# Editing an antibody Fv against a DUF2845 protein

The target was a DUF2845 domain-containing protein from Pseudomonadaceae, possibly a single domain of it.

Target (residues unprefixed): MRPWLTTALLLTLAAGTAHAGTLRCGTSLINEGDPMDEVLAKCGQPDKRVVTPPSKPRRGPDGKFVPGQPQLETWMYGPSNGAYRYLFFRDTQLQLINTTRKELL

Starting Fv (heavy chain H: and light chain L:, each numbered sequentially): VH: EVQLQESGPGLVQPSQSLSITCTVSGFSLSSYRVHWVRQSPGKGLEWLGVITHYDYEDYNAAFISRLSISKDNSKSQVFFKMNSLQTNDTAIYFCVRMARVGSYFDYWGQGTLVTVSA VL: DVLMTQTPLSLPVSLGDQASISCRSSQTLKLFELIDVLEWYLQKPGQSPKLLIYKASTRASGVPDRFSGSGSGTDFTLKISRVEAADLGVYYCFQDVIYPYTFGGGTKLEIK

In silico complex, binder last:
């Protein structure tokens, strides 16, 4: 019986599905460029979520224009095997998948 | 095949409004952001604004008081309207698709020259 | 606004030369504090700009490997290892990290 081979295969499959621009969530894959609601459906709720809502240009209290900003979100999954998976969204589209041992949130 | 094409008036008198229609094909406006950029001898390339796939629009602060961007997804058209034109608004106006991966301008229209002259 | 300063403004070359173009931003271009979001575009006469490089160093599809981008944060460089006639035109750097998005002033690559 080689239970370590089964474990190594599972770890290899998990590591093998974490390519640049792609992440495995269960039996599903997500890719950079995917819509946020599709990512949520495939990967489930993140363990941490930080949202910066969009803003339009406006006039500030000093009379100067304040520029707008796009909607930004950062989702964190994990830890799993000492690693965190960070998903970075701009304007509801997945822009970057980053796997790191560093807790950023 | 992805294409964007601007259609504008060519010549505009000072103080009048500019309307440009960008007609797109090969992609859906419900899936991609479209930006507006102009090019003039005095200022080079200038980013003017964006309309997103979920109908959020934003503008360069220098233009916010006189520029509006809208779209009609069913007609595959983006509309650009700028009021109170002056001679320094003479430029080539582009509509531009932003890629979903990497967020760069992957397809540009050919541009439409707008001349503001008395 | 983020100021994008390109140098030189004009770069005369002979065909086959190496060319190097600098772009400096007044603020860091790291989106999410992780990725440099800087693009290089080439505009040939009478044409719309075309993407060459995105994320500071990634070549767009179909761009020859004689084009390379480097740099991080606020200092970026585009290099052309062997200039060809098809490479002549105006090069622009562009940031889309901070509204309003801004272009550099351009660098004209031209024959001596």
């Amino acid at each position: 019986m080689r239970p370590w081979l089964t474990t190594a295969l599972l770890l290899t499959l998990a590591a093998g599905t974490a390519h640049a621009g792609t992440l495995r969530c269960g039996t599903s894959l997500i890719n950079e460029g995917d819509p946020m609601d599709e990512v949520l459906a495939k990967c489930g709720q993140p363990d941490k979520r930080v949202v910066t809502p969009p803003s339009k240009p406006r006039r500030g209290p000093d009379g100067k224009f304040v520029p707008g900003q796009p909607q930004l979100e950062t989702w964190m999954y994990g830890p799993s095997n000492g690693a965190y998976r960070y998903l970075f969204f701009r304007d509801t589209q997945l822009q970057l998948i980053n796997t790191t041992r560093k807790e950023l949130l | 095949e992805v294409q964007l094409q601007e259609s504008g008036p060519g010549l505009v008198q000072p103080s009048q409004s500019l309307s440009i229609t960008c007609t797109v094909s090969g992609f859906s406006l419900s899936s991609y952001r479209v930006h507006w950029v102009r090019q003039s001898p005095g200022k080079g390339l200038e980013w003017l604004g964006v309309i997103t796939h979920y109908d959020y629009e934003d503008y360069n602060a220098a233009f916010i008081s006189r520029l509006s961007i809208s779209k009609d997804n069913s007609k595959s058209q983006v509309f650009f309207k700028m009021n109170s034109l002056q001679t320094n608004d003479t430029a080539i106006y582009f509509c531009v698709r932003m890629a979903r991966v990497g967020s760069y301008f992957d397809y540009w229209g050919q541009g439409t020259l707008v001349t503001v002259s008395a | 606004d983020v100021l994008m300063t390109q140098t030189p403004l004009s770069l005369p070359v002979s065909l086959g030369d190496q060319a190097s173009i600098s772009c400096r931003s007044s603020q860091t271009l790291k989106l999410f504090e992780l990725i440099d979001v800087l693009e290089w575009y080439l505009q040939k006469p009478g044409q719309s700009p075309k993407l060459l490089i995105y994320k500071a160093s990634t070549r767009a599809s179909g761009v020859p490997d004689r084009f390379s981008g480097s740099g991080s944060g606020t200092d970026f460089t585009l290099k052309i290892s062997r200039v060809e006639a098809a490479d002549l035109g105006v090069y622009y750097c562009f940031q889309d990290v901070i509204y309003p998005y801004t272009f550099g002033g351009g660098t004209k690559l031209e024959i001596k």

All structures and binding effects described here were computed, and none was measured.

## Step 1: H:E57D and H:V101A

Together, H:E57D in CDR-H2 and H:V101A in CDR-H3 were predicted to bind far better than the start, which had no reliable docked arrangement. H:D57 formed a salt bridge and a backbone hydrogen bond with target K56, while H:A101 grazed E32 and G33. This step could not separate their contributions, and both entered the baseline.

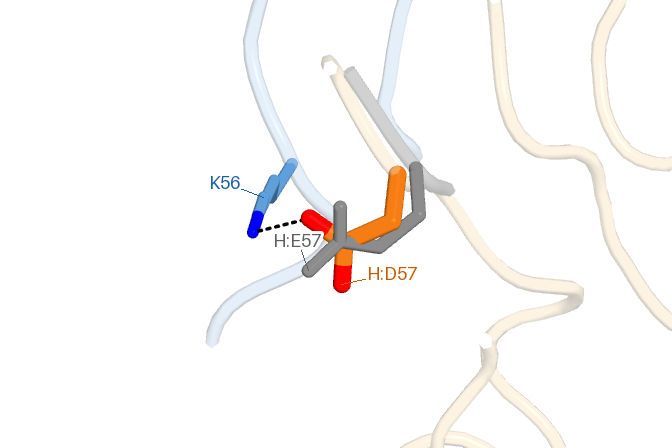
H:E57D beside K56, with the old side chain gray, the new one orange and target residues blue. Dashes in these pictures mark polar contacts in a single prediction; the text follows the consensus of the predictions, so the two can differ.

## Step 2: H:S103N

H:S103N in CDR-H3 was favored by the calculation and was kept. Serine had hydrogen-bonded to R90 and Q95, whereas asparagine packed against R90. The salt bridge from L:D96 to R90 also disappeared, so the contacts did not readily explain the gain.

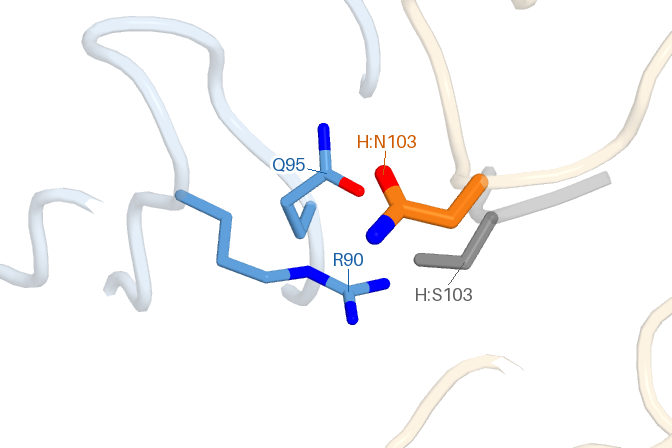
H:S103N with target R90 and Q95.

## Step 3: H:D57E

Restoring glutamate with H:D57E made predicted binding much weaker. The K56 salt bridge survived, but packing was lost between H:D58 and K56, H:A61 and P57, and L:F32 and Q95. H:R33 also approached the similarly charged R90. The extra methylene may have displaced the surrounding interface, and aspartate stayed.

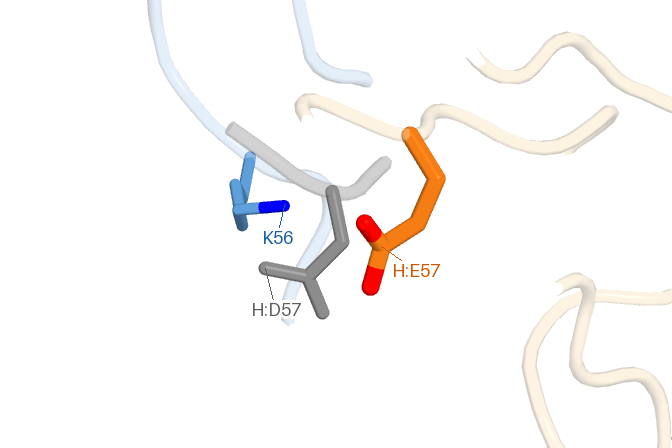
H:D57E with target K56.

## Step 4: H:D57N and L:L31Q

Combining H:D57N with L:L31Q in CDR-L1 was strongly disfavored by the calculation. Neutral H:N57 gave up the salt bridge and only brushed K56. L:Q31 traded leucine's packing on R90 for a hydrogen bond to Q95, and contacts with P57 and L96 fell away elsewhere. Either edit could have been responsible, and neither was kept.

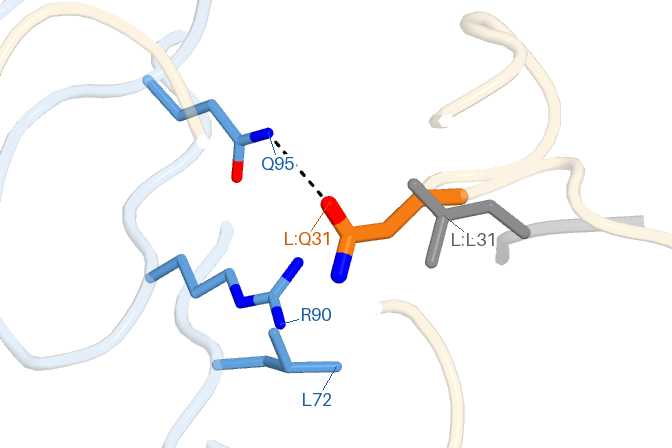
L:L31Q with target L72, R90 and Q95.

## Step 5: L:Y101F

L:Y101F in CDR-L3 was predicted to bind worse and was dropped. Both rings made only marginal contact with P70 and R90. Without the hydroxyl, however, L:L31 left R90, and L:F32 moved from Q95 and L96 to L72. The tyrosine may have helped indirectly by positioning CDR-L1.

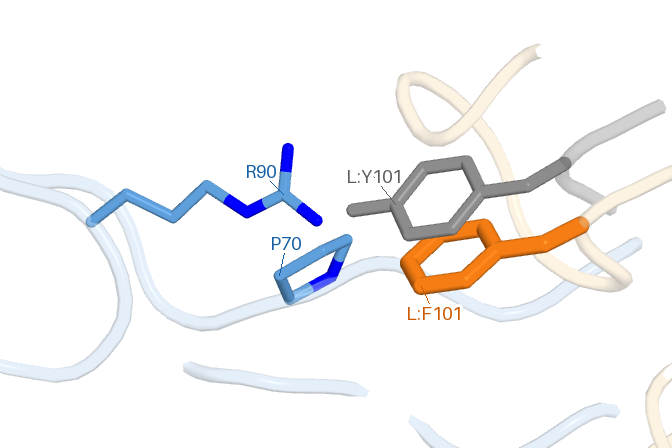
L:Y101F with target P70 and R90.

## Step 6: L:Y101I

L:Y101I was computed to be highly unfavorable. Isoleucine had no persistent target contact. L:L31 again left R90, L:F32 left L96, and H:A61 came off P57. A branched aliphatic group apparently replaced tyrosine even less well than phenylalanine had, and the baseline stood.

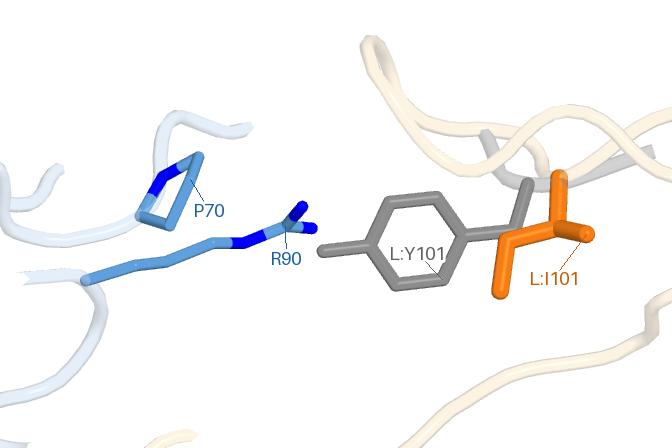
L:Y101I with target P70 and R90.

## Step 7: L:L34R

With L:L34R in CDR-L1, predicted binding was far weaker. Leucine had rested against F88, L96 and N98 on the target's strands, while arginine merely skimmed F88 and L104. Nearby L:F32 also lost Q95 and L96. This largely hydrophobic patch seemed a poor home for a charge, so leucine remained.

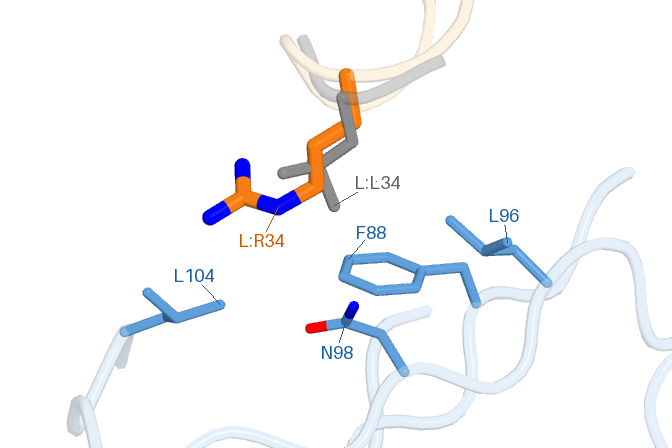
L:L34R with target F88, L96, N98 and L104.

## Step 8: H:R100Q

H:R100Q in CDR-H3 was predicted to be harmful and was not kept. Glutamine preserved the packing on G33 and Q93 and the backbone hydrogen bond to Q95, but lost the hydrogen bond to the G33 backbone. Arginine's longer reach probably mattered there.

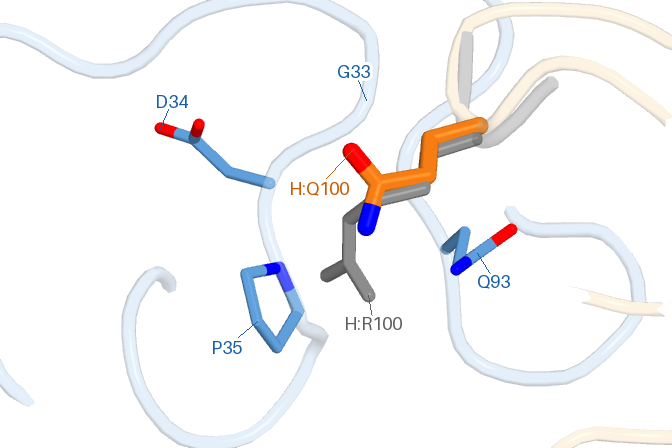
H:R100Q with target G33, D34, P35 and Q93.

## Step 9: H:D58N

H:D58N in CDR-H2 was predicted to bind better and joined the baseline. Aspartate had simply packed on K56. Asparagine did the same and added hydrogen bonds to the backbones of S55 and Q69, plausibly because its amide can donate as well as accept them.

Elsewhere, H:Y56 switched its hydrogen bond from the S55 backbone to that of P54, H:I64 reached F65, and L:D96 regained its R90 salt bridge. H:S31 lost a backbone hydrogen bond to Q93.

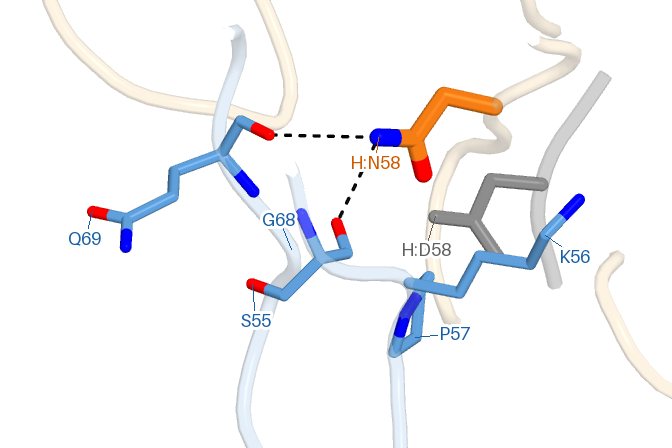
H:D58N with target S55, K56, P57, G68 and Q69.

## Step 10: H:Y54T

H:Y54T in CDR-H2 was predicted to be roughly harmless, but was not adopted. Tyrosine had hydrogen-bonded to D91 and packed on D91 and T92, whereas threonine scarcely reached T92. New hydrogen bonds from H:S31 and H:R33 to Q93 may have offset this and the contacts H:Y56 lost with P54 and S55.

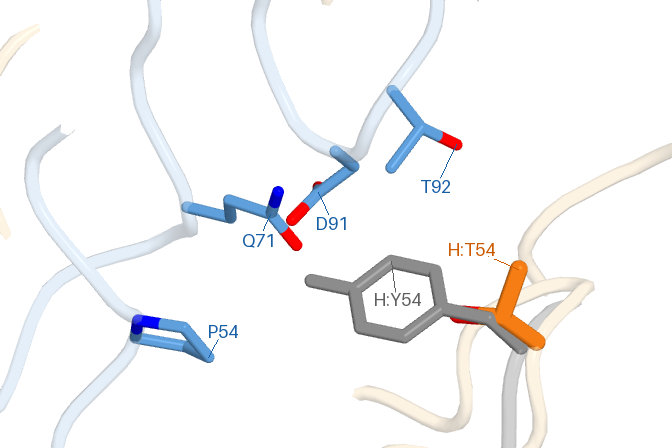
H:Y54T with target P54, Q71, D91 and T92.

## Step 11: L:Y99R

L:Y99R in CDR-L3 was predicted to bind far worse and was discarded. Tyrosine had lain against the G68, Q69 and P70 loop. With arginine, the complex had no dependable arrangement from which to read contacts. A flat ring probably suited that loop better than a flexible, charged chain.

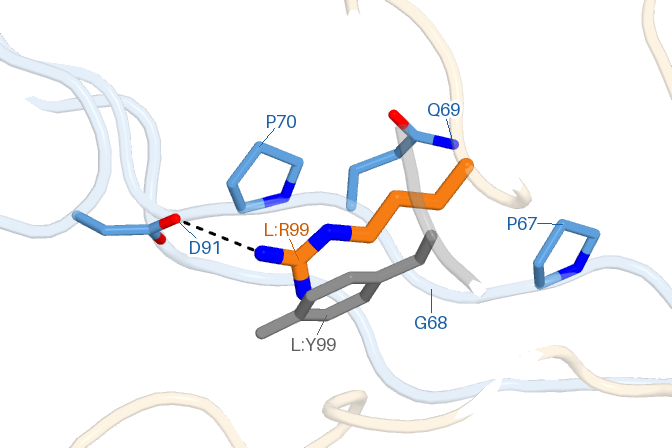
L:Y99R with target P67, G68, Q69, P70 and D91.

## Step 12: H:D57E

H:D57E, now alongside H:N58, was disfavored by the calculation. Glutamate held the K56 salt bridge but lost the backbone hydrogen bond to it. Hydrogen bonds from H:Y56 to P54 and from H:N58 to Q69 also disappeared. As in step 3, length appeared to matter along with charge, and aspartate was retained.

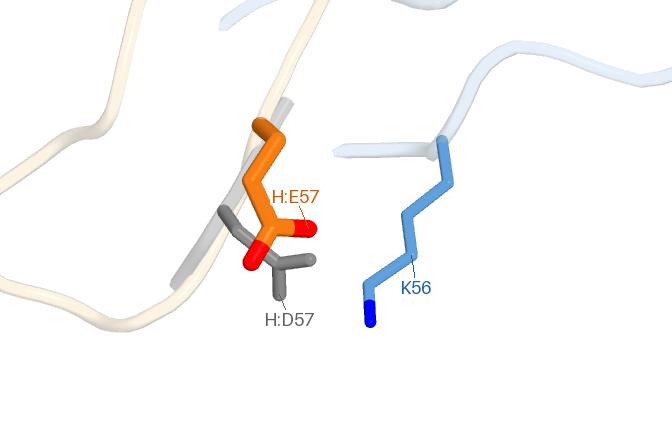
H:D57E with target K56.

## Step 13: L:Y101R

Predicted binding was weaker with L:Y101R. In place of tyrosine's glancing contacts, arginine set a positive charge near R90, and H:I64 lost F65. Repulsion may have contributed, but the neutral replacements had also been disfavored, suggesting a role for tyrosine itself. It stayed in the baseline.

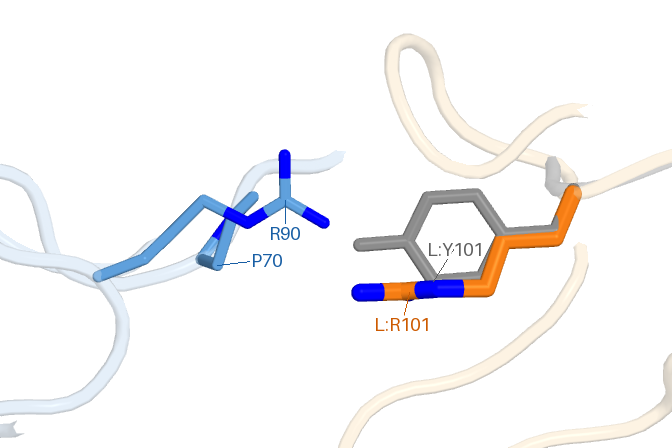
L:Y101R with target P70 and R90.

## Step 14: H:H53Y and L:I35L

H:H53Y in CDR-H2 with L:I35L in CDR-L1 was computed to be unfavorable. H:Y53 maintained contact with T92 and Q93, but lost histidine's packing on D91 and its hydrogen bond to that residue's backbone. L:L35 packed on L96 as isoleucine had, and the L:D96 salt bridge to R90 broke. The bulkier ring was a plausible cause, though it was not tested alone. Both edits were dropped.

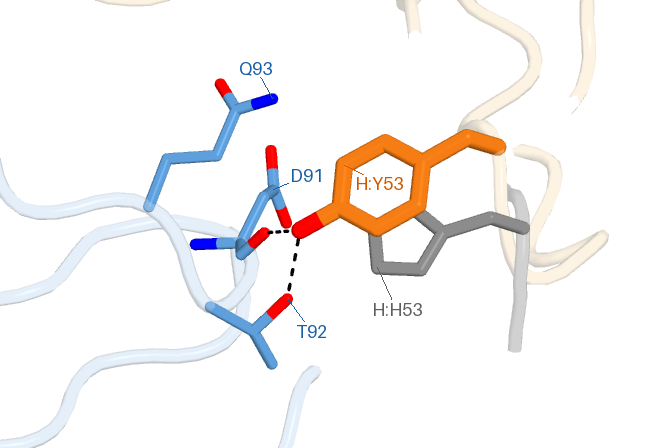
H:H53Y with target D91, T92 and Q93.

## Step 15: H:N103R

H:N103R was predicted to be very harmful and was set aside. Arginine still packed on R90, added packing on Q95 and hydrogen-bonded to Q93, but brought like charges together at R90. The binder shifted, and H:H53 lost its hold on D91. New contacts, including a salt bridge from H:R100 to D34, apparently could not make up for the repulsion and added bulk.

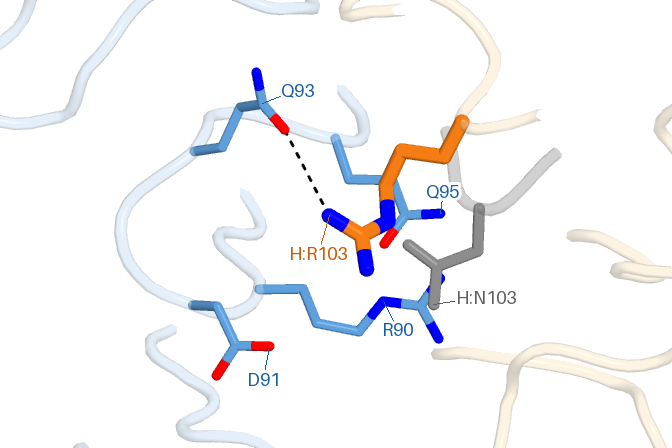
H:N103R with target R90, D91, Q93 and Q95.

## Step 16: H:Y56F

H:Y56F in CDR-H2 left predicted binding about the same, and the baseline was unchanged. Phenylalanine kept the packing on P54, S55 and K56 without the hydrogen bond to the P54 backbone. The hydroxyl therefore seemed dispensable.

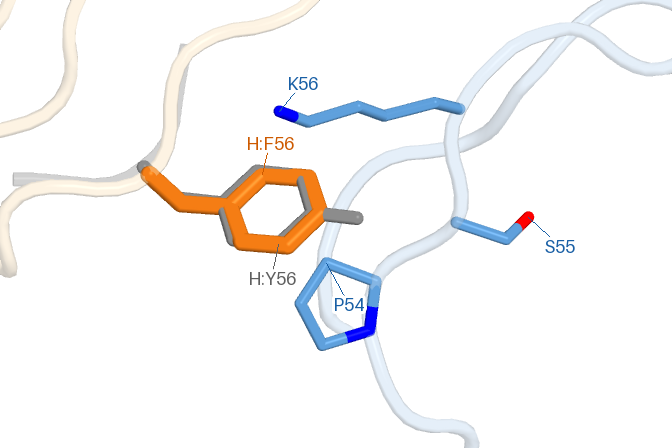
H:Y56F with target P54, S55 and K56.

## Step 17: H:Y56W and H:R100I

H:Y56W together with H:R100I was predicted to bind much worse. Tryptophan lost the P54 hydrogen bond but extended its packing to Q69 and P70. Isoleucine stayed against G33 and Q93 without the hydrogen bonds to G33 and Q95. The binder moved, and H:N58 came away from S55 and K56. The loss could not be assigned to one edit, and neither was carried forward.

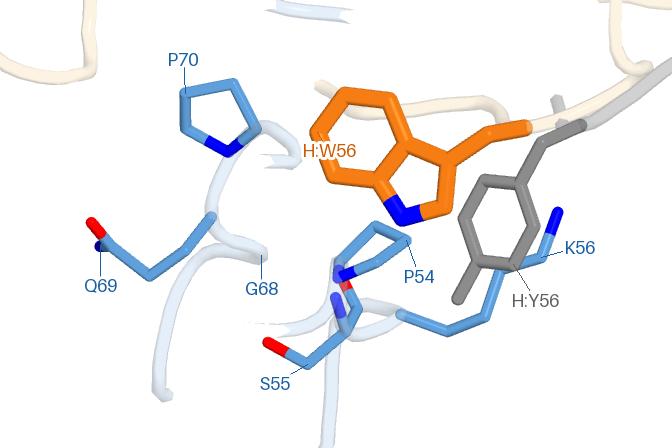
H:Y56W with target P54, S55, K56, G68, Q69 and P70.

## The resulting design

The best design came from step 9 and carried H:E57D, H:D58N, H:V101A and H:S103N. It had a confidently modelled interface and was predicted to bind far better than the start.

Final Fv: VH: EVQLQESGPGLVQPSQSLSITCTVSGFSLSSYRVHWVRQSPGKGLEWLGVITHYDYDNYNAAFISRLSISKDNSKSQVFFKMNSLQTNDTAIYFCVRMARAGNYFDYWGQGTLVTVSA VL: DVLMTQTPLSLPVSLGDQASISCRSSQTLKLFELIDVLEWYLQKPGQSPKLLIYKASTRASGVPDRFSGSGSGTDFTLKISRVEAADLGVYYCFQDVIYPYTFGGGTKLEIK

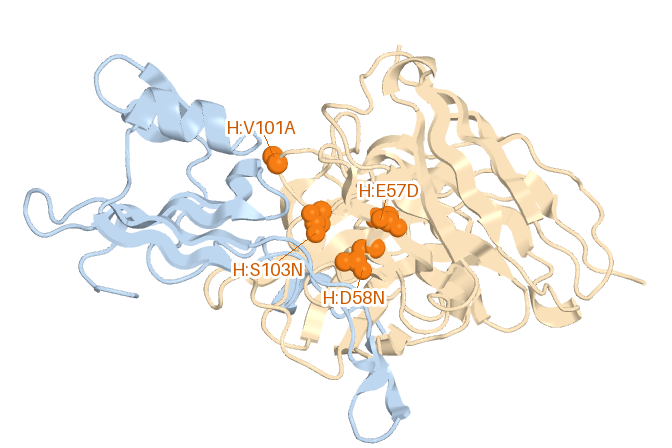
The whole final complex, with the target pale blue, the binder pale orange and side chains that differ from the start as orange spheres.

## What this target wants from a binder

Along the target's P54 to P57 loop, the predictions favored a short acid at H:57 to pair with K56 and an amide at H:58 to reach the S55 and Q69 backbones. Tyrosine or phenylalanine served at H:56. Framework H:A61 and H:I64 covered P57 and F65, while aromatic L:Y99 lay against G68 to P70.

On the strands around F88 and L96, the favored design used hydrophobic L:F32, L:L34 and L:I35. Around R90, it placed neutral H:N103 and L:L31 alongside acidic L:D96, with tyrosine preferred at L:101 despite little direct contact. H:R33 and H:H53 held D91, and H:54 tolerated threonine. Long H:R100 reached the G33 backbone, while small H:A101 and basic L:K55 met E32.

The predictions argued against glutamate at H:57, glutamine at H:100, extra positive charge beside R90, and arginine in place of the packing residues L:L34 or L:Y99. New contacts did not ensure stronger predicted binding when established ones were displaced.